The chemical problem at this site is that greasy and charged groups sit side by side on a mostly helical surface. A binder has to cover the exposed hydrocarbon without leaving the neighboring polar groups short of partners. The target is a DUF982 domain-containing protein from Rhizobium, and the binder is a 117-residue nanobody.

Target sequence: MSLFELCSFTDDDIELVTSAVGRWSDRNHVDVKSEHGQAALTQAIALVSSGMRLPEDIVARLDEVCAPPAPEYPKSLFGE

Starting nanobody: QLQLVESGGGLVQAGGSMRLSCAASGFSDIDIMGWHRQAPGKQRELVAKIDDERTDYDDSVKGRFTISRDNTKNTVYLQMNSLKVEDTAVYYCAALAFRGGRYTKYWGQGTQVTVSS

The predicted pose of the binder on its target:
């Protein structure tokens, strides 16, 4: 499950996936290119594929299932 | 400036062959390139896609069309053999690239392919 499948989506669905992942990654200070960011992207692709269409619902689901690992130090030092 | 420029389209008789090219400029990284087509009255649909590891094709073109990419990865080709009238469409080059913190799909302007019987 990867970018390869995303390329087959409609423009609207691609924008939905990338917008939701962008919002989630900004909020969680995760690089989309990192292993964690790519896992979130894969999950977002699956969510949109299954019919989820509200960006807020996708972001909330990513928060639930792709939560960052417990931080090794306080978030203010990591995510400022 | 980011650009995808298609070339090679035109009129061809059924059973014939045609090669489309798409040159990408202004991109630093392209993760996936591909071809889509839109026939009159239909939605745009994927024809073929390619990344560094694999290719994939719509079932309607398997065995007849071949996607390839040059060594620089900035040009993609579509070799179309055994063309049928139902292959008539505007063919669009597409690129999926990471830019500004997210993946974005970019489109060329399209090139008309008309297959006459």
């Amino acid at each position: 499950m990867s970018l390869f499948e995303l390329c087959s989506f409609t423009d609207d669905d691609i924008e939905l996936v990338t917008s939701a992942v962008g919002r989630w990654s900004d909020r969680n200070h995760v690089d989309v290119k990192s292993e964690h960011g790519q896992a979130a992207l894969t999950q977002a692709i699956a969510l949109v594929s299954s019919g989820m269409r509200l960006p807020e619902d996708i972001v909330a689901r990513l928060d639930e299932v792709c939560a960052p690992p417990a931080p090794e130090y306080p978030k203010s030092l990591f995510g400022e | 400036q980011l650009q995808l420029v298609e070339s090679g389209g035109g009129l061809v008789q059924a059973g014939g062959s045609m090669r489309l090219s798409c040159a990408a400029s202004g991109f630093s990284d392209i993760d996936i390139m591909g071809w889509h087509r839109q026939a009159p009255g239909k939605q745009r649909e994927l024809v073929a896609k390619i990344d560094d590891e694999r290719t994939d094709y719509d079932d309607s073109v398997k065995g007849r069309f071949t996607i390839s990419r040059d060594n620089t990865k900035n040009t993609v080709y579509l070799q179309m053999n055994s063309l049928k009238v139902e292959d008539t469409a505007v063919y669009y080059c597409a690129a999926l690239a990471f830019r500004g913190g997210r993946y974005t799909k970019y489109w060329g302007q399209g090139t008309q392919v008309t297959v006459s019987s």

All structures and binding outcomes here are computational estimates, and none has been measured. Numbering runs sequentially along each chain, not by an antibody scheme. Each trial edits the reference, meaning the best design so far, which is initially the starting nanobody.

## Trial 1: Phe98Tyr and Tyr103Phe

Phe98Tyr with Tyr103Phe is predicted to leave the nanobody a far weaker binder. In the reference CDR3, Phe98 rests against target Val32 and Lys33, while Tyr103 touches target Leu3, Val32 and Leu41 and hydrogen-bonds to Gln38. The edits remove that bonding hydroxyl and add one beside hydrocarbon. Either could be costly, but the variant has no reliable modelled pose to inspect.

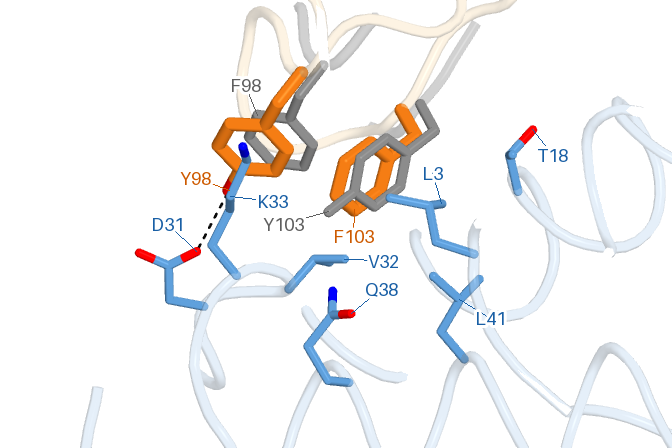
Binder edits Tyr103Phe and Phe98Tyr, old side chains gray and new ones orange, with target Leu3, Val32, Lys33, Gln38 and Leu41 in blue. Only one of the repeated predictions is pictured each time, with dashes for its possible hydrogen bonds; the text follows the consensus of the predictions, so the two can differ.

## Trial 2: Asp31Leu and Ile50Thr

If Asp31Leu and Ile50Thr are engineered in, the target is expected to find the nanobody a much looser partner. Leucine cannot keep the salt bridge from CDR1 Asp31 to target Lys33. Ile50 in CDR2 only grazes target Phe4, so threonine there might instead disturb the nanobody's own packing. With no trustworthy pose, both explanations are guesses.

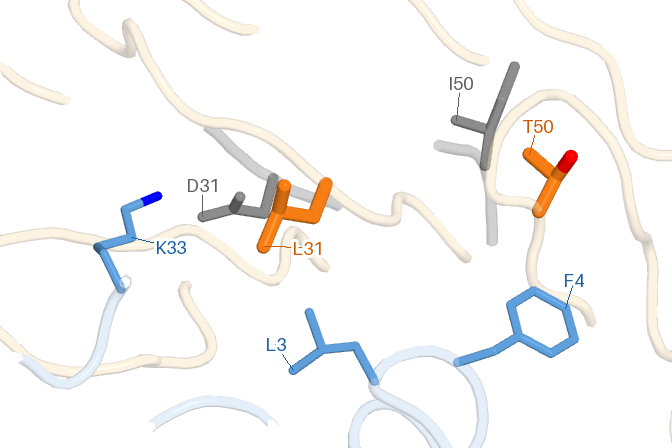
Binder edits Asp31Leu and Ile50Thr, with target Leu3, Phe4 and Lys33.

## Trial 3: Arg54Lys and Arg102Lys

Arg54Lys with Arg102Lys appears to have essentially no effect on predicted binding. In CDR2, Lys54 lies against target Phe4 as arginine does. In CDR3, Lys102 turns a glancing approach into a salt bridge with target Glu15 and contact with Thr18. Both swaps preserve charge, which may explain the tolerance, but neither is kept.

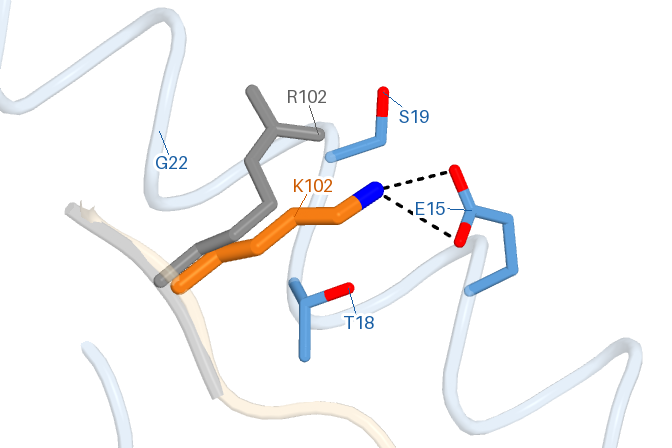
Binder edit Arg102Lys, with target Glu15, Thr18 and Ser19.

## Trial 4: Arg54Met and Tyr103Trp

According to the structural model, Arg54Met with Tyr103Trp sharply decreases binding. Methionine removes a charge beside target Phe4. Tryptophan puts a larger ring, without tyrosine's hydroxyl, into the space by target Leu3, Gln38 and Leu41. Crowding is plausible, though no convincing complex emerges to confirm it.

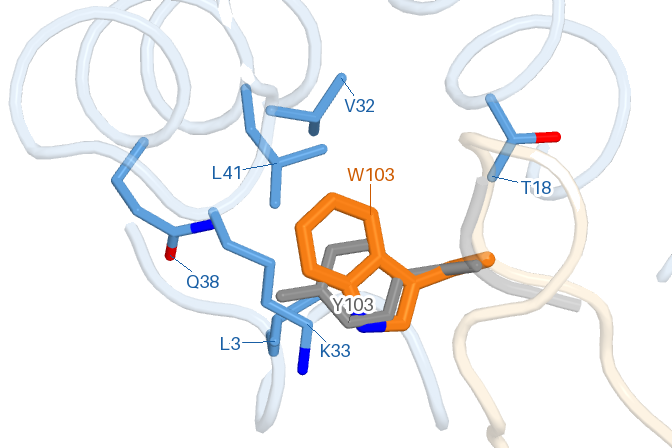
Binder edit Tyr103Trp, with target Leu3, Val32, Gln38 and Leu41.

## Trial 5: Lys49Arg and Tyr103Ser

As a result of Lys49Arg and Tyr103Ser, predicted affinity falls steeply. CDR2 Lys49 normally hydrogen-bonds to target Ser8 and the Phe4 backbone, a geometry that arginine's broad tip may not match. Serine at binder position 103 is probably too short to reach the tyrosine's partners. The variant cannot be placed reliably.

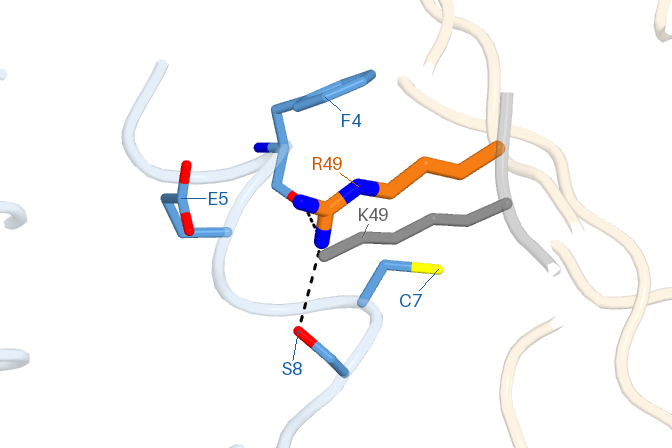
Binder edit Lys49Arg, with target Phe4, Glu5, Cys7 and Ser8.

## Trial 6: Arg54Lys and Leu96Tyr

Arg54Lys plus Leu96Tyr leaves a much weaker predicted binder, without a dependable pose. Because Arg54Lys is tolerated in trial 3, suspicion falls on Leu96Tyr. This CDR3 leucine sits against target Leu3, where a long, rigid phenol may not fit.

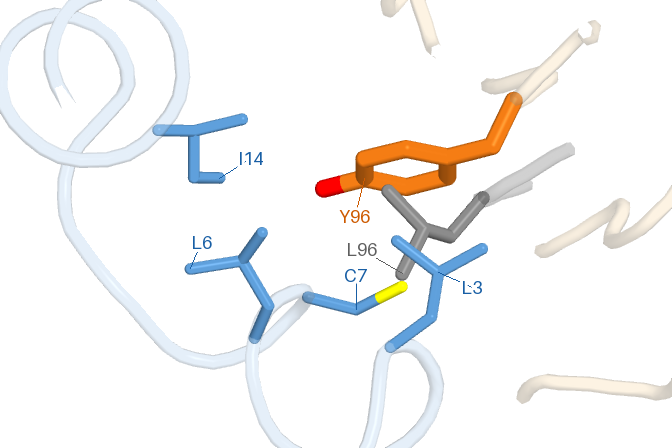
Binder edit Leu96Tyr, with target Leu3, Leu6, Cys7 and Ile14.

## Trial 7: Ile32Phe and Lys49Arg

With Ile32Phe and Lys49Arg built in, the target is predicted to find the nanobody a looser partner. Phe32 in CDR1 still meets target Leu3, Phe4 and Cys7, but binder Leu96 loses target Leu3, perhaps displaced by the ring. Arg49 keeps the bond to the target's Phe4 backbone and drops the one to Ser8. A new salt bridge from binder Asp29 to target Lys33 apparently fails to compensate.

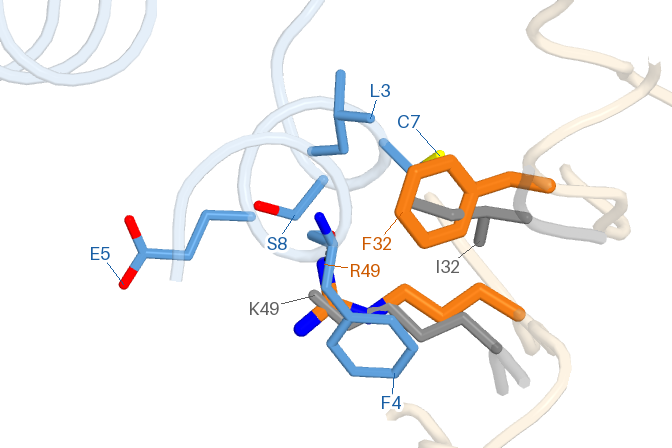
Binder edits Lys49Arg and Ile32Phe, with target Leu3, Phe4, Cys7 and Ser8.

## Trial 8: Ile32Val and Gly100Tyr

Ile32Val with Gly100Tyr appears to improve predicted binding greatly. The smaller valine retains isoleucine's contacts with target Leu3, Phe4 and Cys7. Meanwhile, binder Leu96 reaches target Leu6, and binder Lys105 gains a hydrogen bond to the target's Phe9 backbone.

CDR3 position 100 has no lasting target contact before or after. Valine may let the surfaces settle closer, or replacing glycine may steady the loop, and this trial cannot separate the two. Both edits enter the reference.

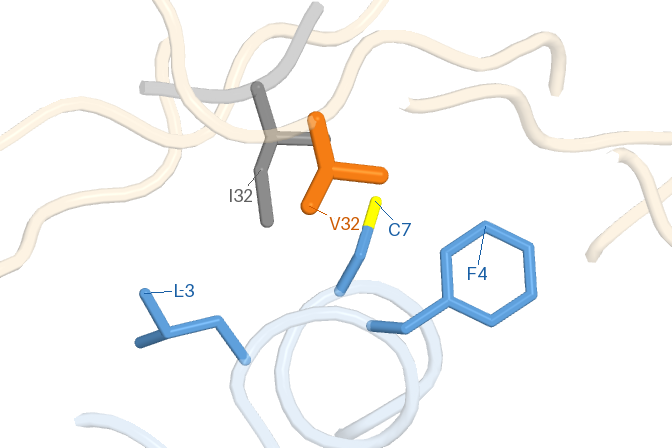
Binder edit Ile32Val, with target Leu3, Phe4 and Cys7.

## Trial 9: Val32Tyr and Lys105Val

In the model, Val32Tyr with Lys105Val greatly decreases binding. Binder Tyr32 keeps target Cys7 but loses Leu3 and Phe4, suggesting that it is too bulky. In CDR3, Val105 touches target Ile14 and Glu15 but cannot replace lysine's hydrogen bonds to the Cys7 and Phe9 backbone. Binder Arg102, which engages target Glu15 and Thr18 in the current reference, also loses those bonds.

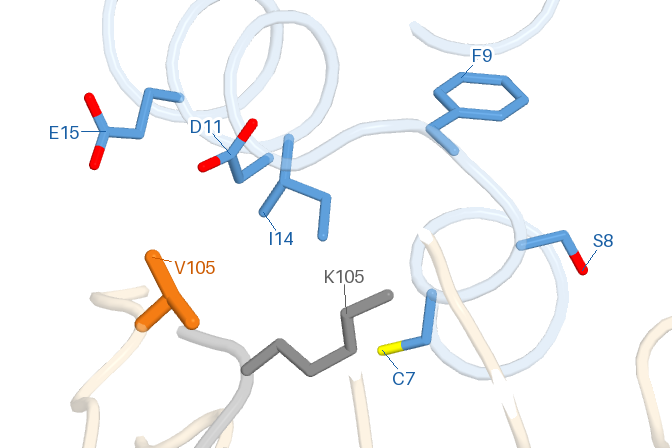
Binder edit Lys105Val, with target Cys7, Phe9, Ile14 and Glu15.

## Trial 10: Asp51Asn and Leu96Ile

After Asp51Asn and Leu96Ile, computed affinity roughly holds. CDR2 Asn51 contacts target Phe4 as aspartate does, so the charge seems dispensable. Ile96 keeps target Leu6 and Cys7 but gives up Leu3, while binder His36 and Lys49 pick up contacts with Cys7. It looks like an even trade, and the reference stays.

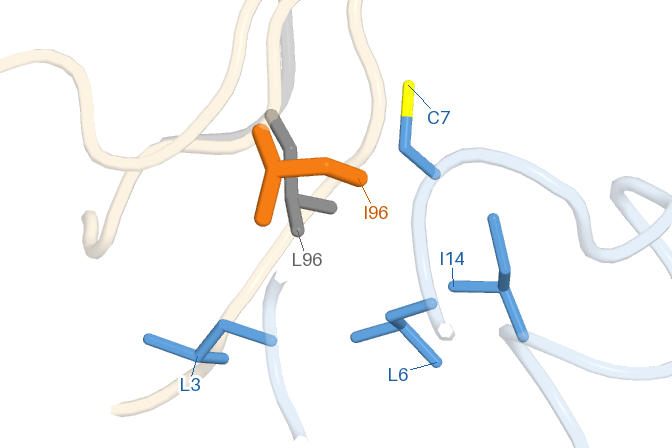
Binder edit Leu96Ile, with target Leu3, Leu6 and Cys7.

## Trial 11: Asp56Tyr and Phe98Thr

Asp56Tyr with Phe98Thr is expected to leave the nanobody a weaker binder. CDR2 position 56 touches target Phe4 either way, whereas Thr98 retains target Lys33 and loses Val32. Binder Arg102 also loses its bonds to target Glu15 and Thr18. Salt bridges appear elsewhere, to target Lys33 and Asp11, but seemingly do not offset the losses.

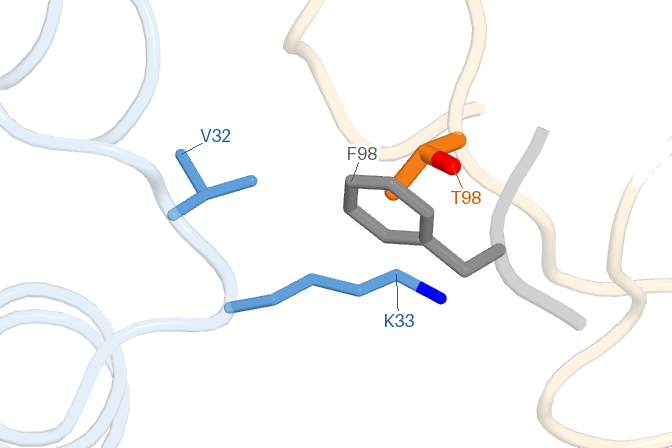
Binder edit Phe98Thr, with target Val32 and Lys33.

## Trial 12: Gly101Asn and Tyr103Asp

Put Gly101Asn and Tyr103Asp into CDR3, and the prediction is a far looser partner with no well-defined pose. Aspartate would set a charge where the ring covers target Leu3 and Leu41, which is usually expensive. Gly101 only brushes target Val32, but replacing it could alter the loop's shape.

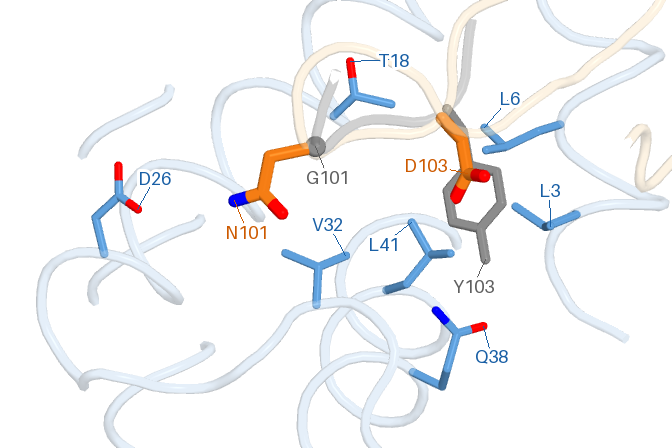
Binder edits Tyr103Asp and Gly101Asn, with target Leu3, Val32, Gln38 and Leu41.

## Trial 13: Lys49Met and Leu96Tyr

Lys49Met with Leu96Tyr appears to impair modelled binding severely. Methionine resembles lysine in shape but lacks the amine that bonds to target Ser8 and the Phe4 backbone. Tyr96 may crowd target Leu3, Leu6 and Cys7. No credible pose results, and since Leu96Tyr also features in trial 6, the cost of methionine alone is unclear.

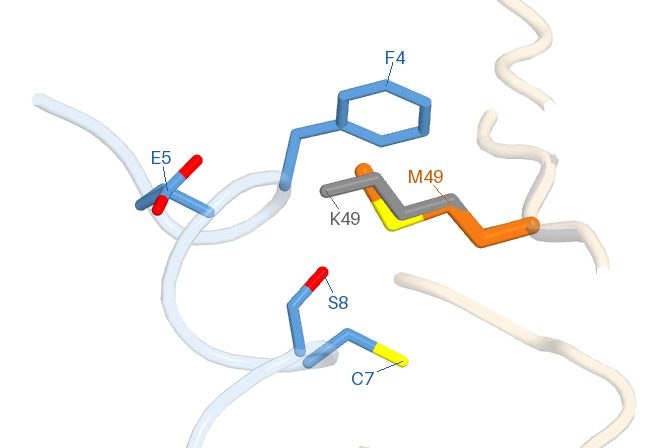
Binder edit Lys49Met, overlaid on the earlier design's pose, with target Phe4, Cys7 and Ser8.

## Trial 14: Phe98Trp and Arg102Trp

According to the model, Phe98Trp with Arg102Trp strongly decreases binding. Trp102 cannot reproduce arginine's salt bridge to target Glu15 and may also forfeit the hydrogen bond to Thr18. Trp98 could be oversized for its place on target Val32 and Lys33. The placement is too uncertain to tell which matters more.

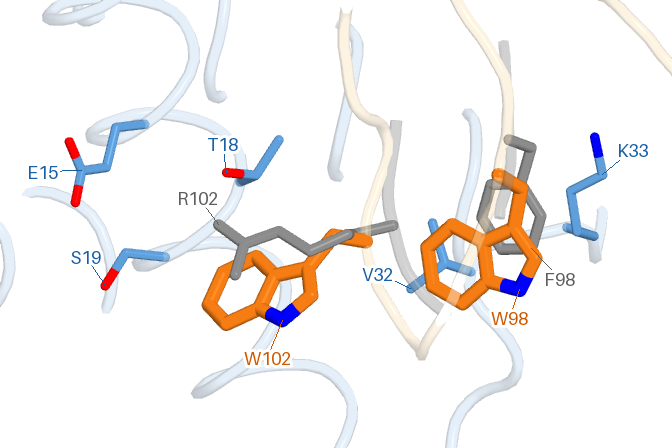
Binder edits Arg102Trp and Phe98Trp, with target Glu15, Thr18, Val32 and Lys33.

## Trial 15: Thr104Ser and Lys105Arg

As a result of Thr104Ser and Lys105Arg, predicted affinity increases. Arg105 preserves the hydrogen bonds to the target's Cys7 and Phe9 backbone, stays against Ile14 and adds a salt bridge to Asp11. Its guanidinium group can serve several acceptors at once, which plausibly explains the gain. Binder position 104 makes no consistent target contact, though serine could help indirectly. Both edits are carried forward.

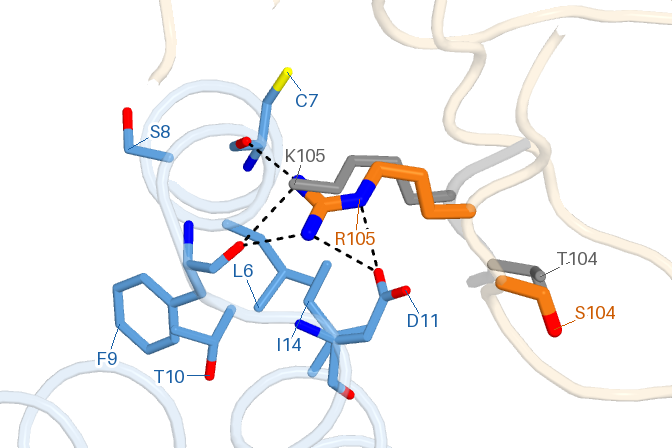
Binder edits Lys105Arg and Thr104Ser, with target Cys7, Phe9, Asp11 and Ile14.

## Trial 16: Arg102Leu and Tyr103Thr

If Arg102Leu and Tyr103Thr are introduced, the target is expected to find the nanobody a much looser partner. Leu102 has no stable contact, giving up arginine's bonds to target Glu15 and Thr18. Thr103 touches target Leu3 and Thr18 but misses Leu41 and Gln38. Both losses probably contribute, and the reference stands.

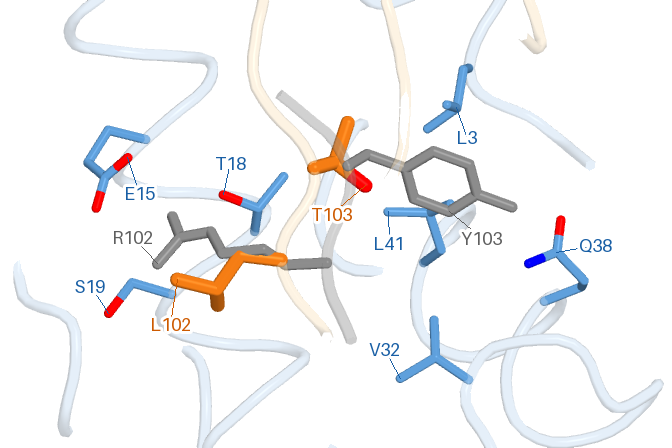
Binder edits Tyr103Thr and Arg102Leu, with target Leu3, Glu15, Thr18, Gln38 and Leu41.

## What the predictions favor

The best design comes from trial 15. It carries Ile32Val, Gly100Tyr, Thr104Ser and Lys105Arg, has a confidently modelled interface, and is predicted to bind far better than the start.

Final nanobody: QLQLVESGGGLVQAGGSMRLSCAASGFSDIDVMGWHRQAPGKQRELVAKIDDERTDYDDSVKGRFTISRDNTKNTVYLQMNSLKVEDTAVYYCAALAFRYGRYSRYWGQGTQVTVSS

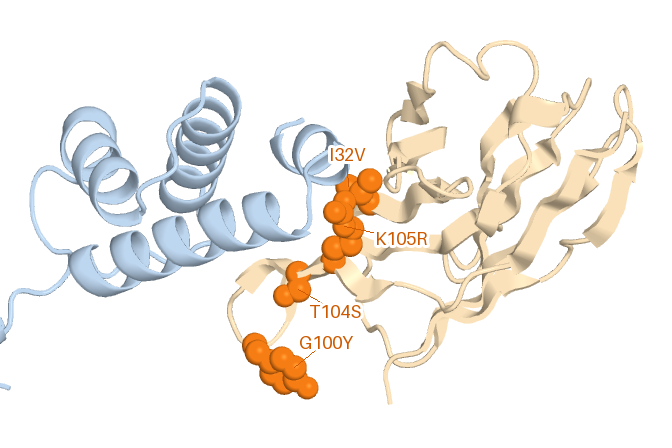
The final complex, target pale blue and binder pale orange, with side chains that differ from the start as orange spheres.

Over the target's Leu3, Phe4, Leu6 and Cys7 patch, the predictions favor compact aliphatic side chains: valine at binder position 32 and leucine or isoleucine at 96. Rings are favored at binder Phe98, against target Val32 and Lys33, and at Tyr103, which covers target Leu3 and Leu41 while bonding to Gln38. Every variant replacing Tyr103 fares far worse, although each carries a second edit.

For the polar groups, the predictions favor long, positively charged donors: binder Lys49 for target Ser8 and the Phe4 backbone, arginine or lysine at 102 for target Glu15, and Arg105 for target Asp11 and the nearby backbone. Framework Trp107 also hydrogen-bonds to that aspartate. Binder positions 51 and 54 seem to accept conservative swaps.

Since all edits come in pairs, these preferences are inferences. They argue against aromatic bulk at binder positions 32 and 96, against changing the rings at 98 and 103, and against hydrophobic replacements at 49, 102 and 105.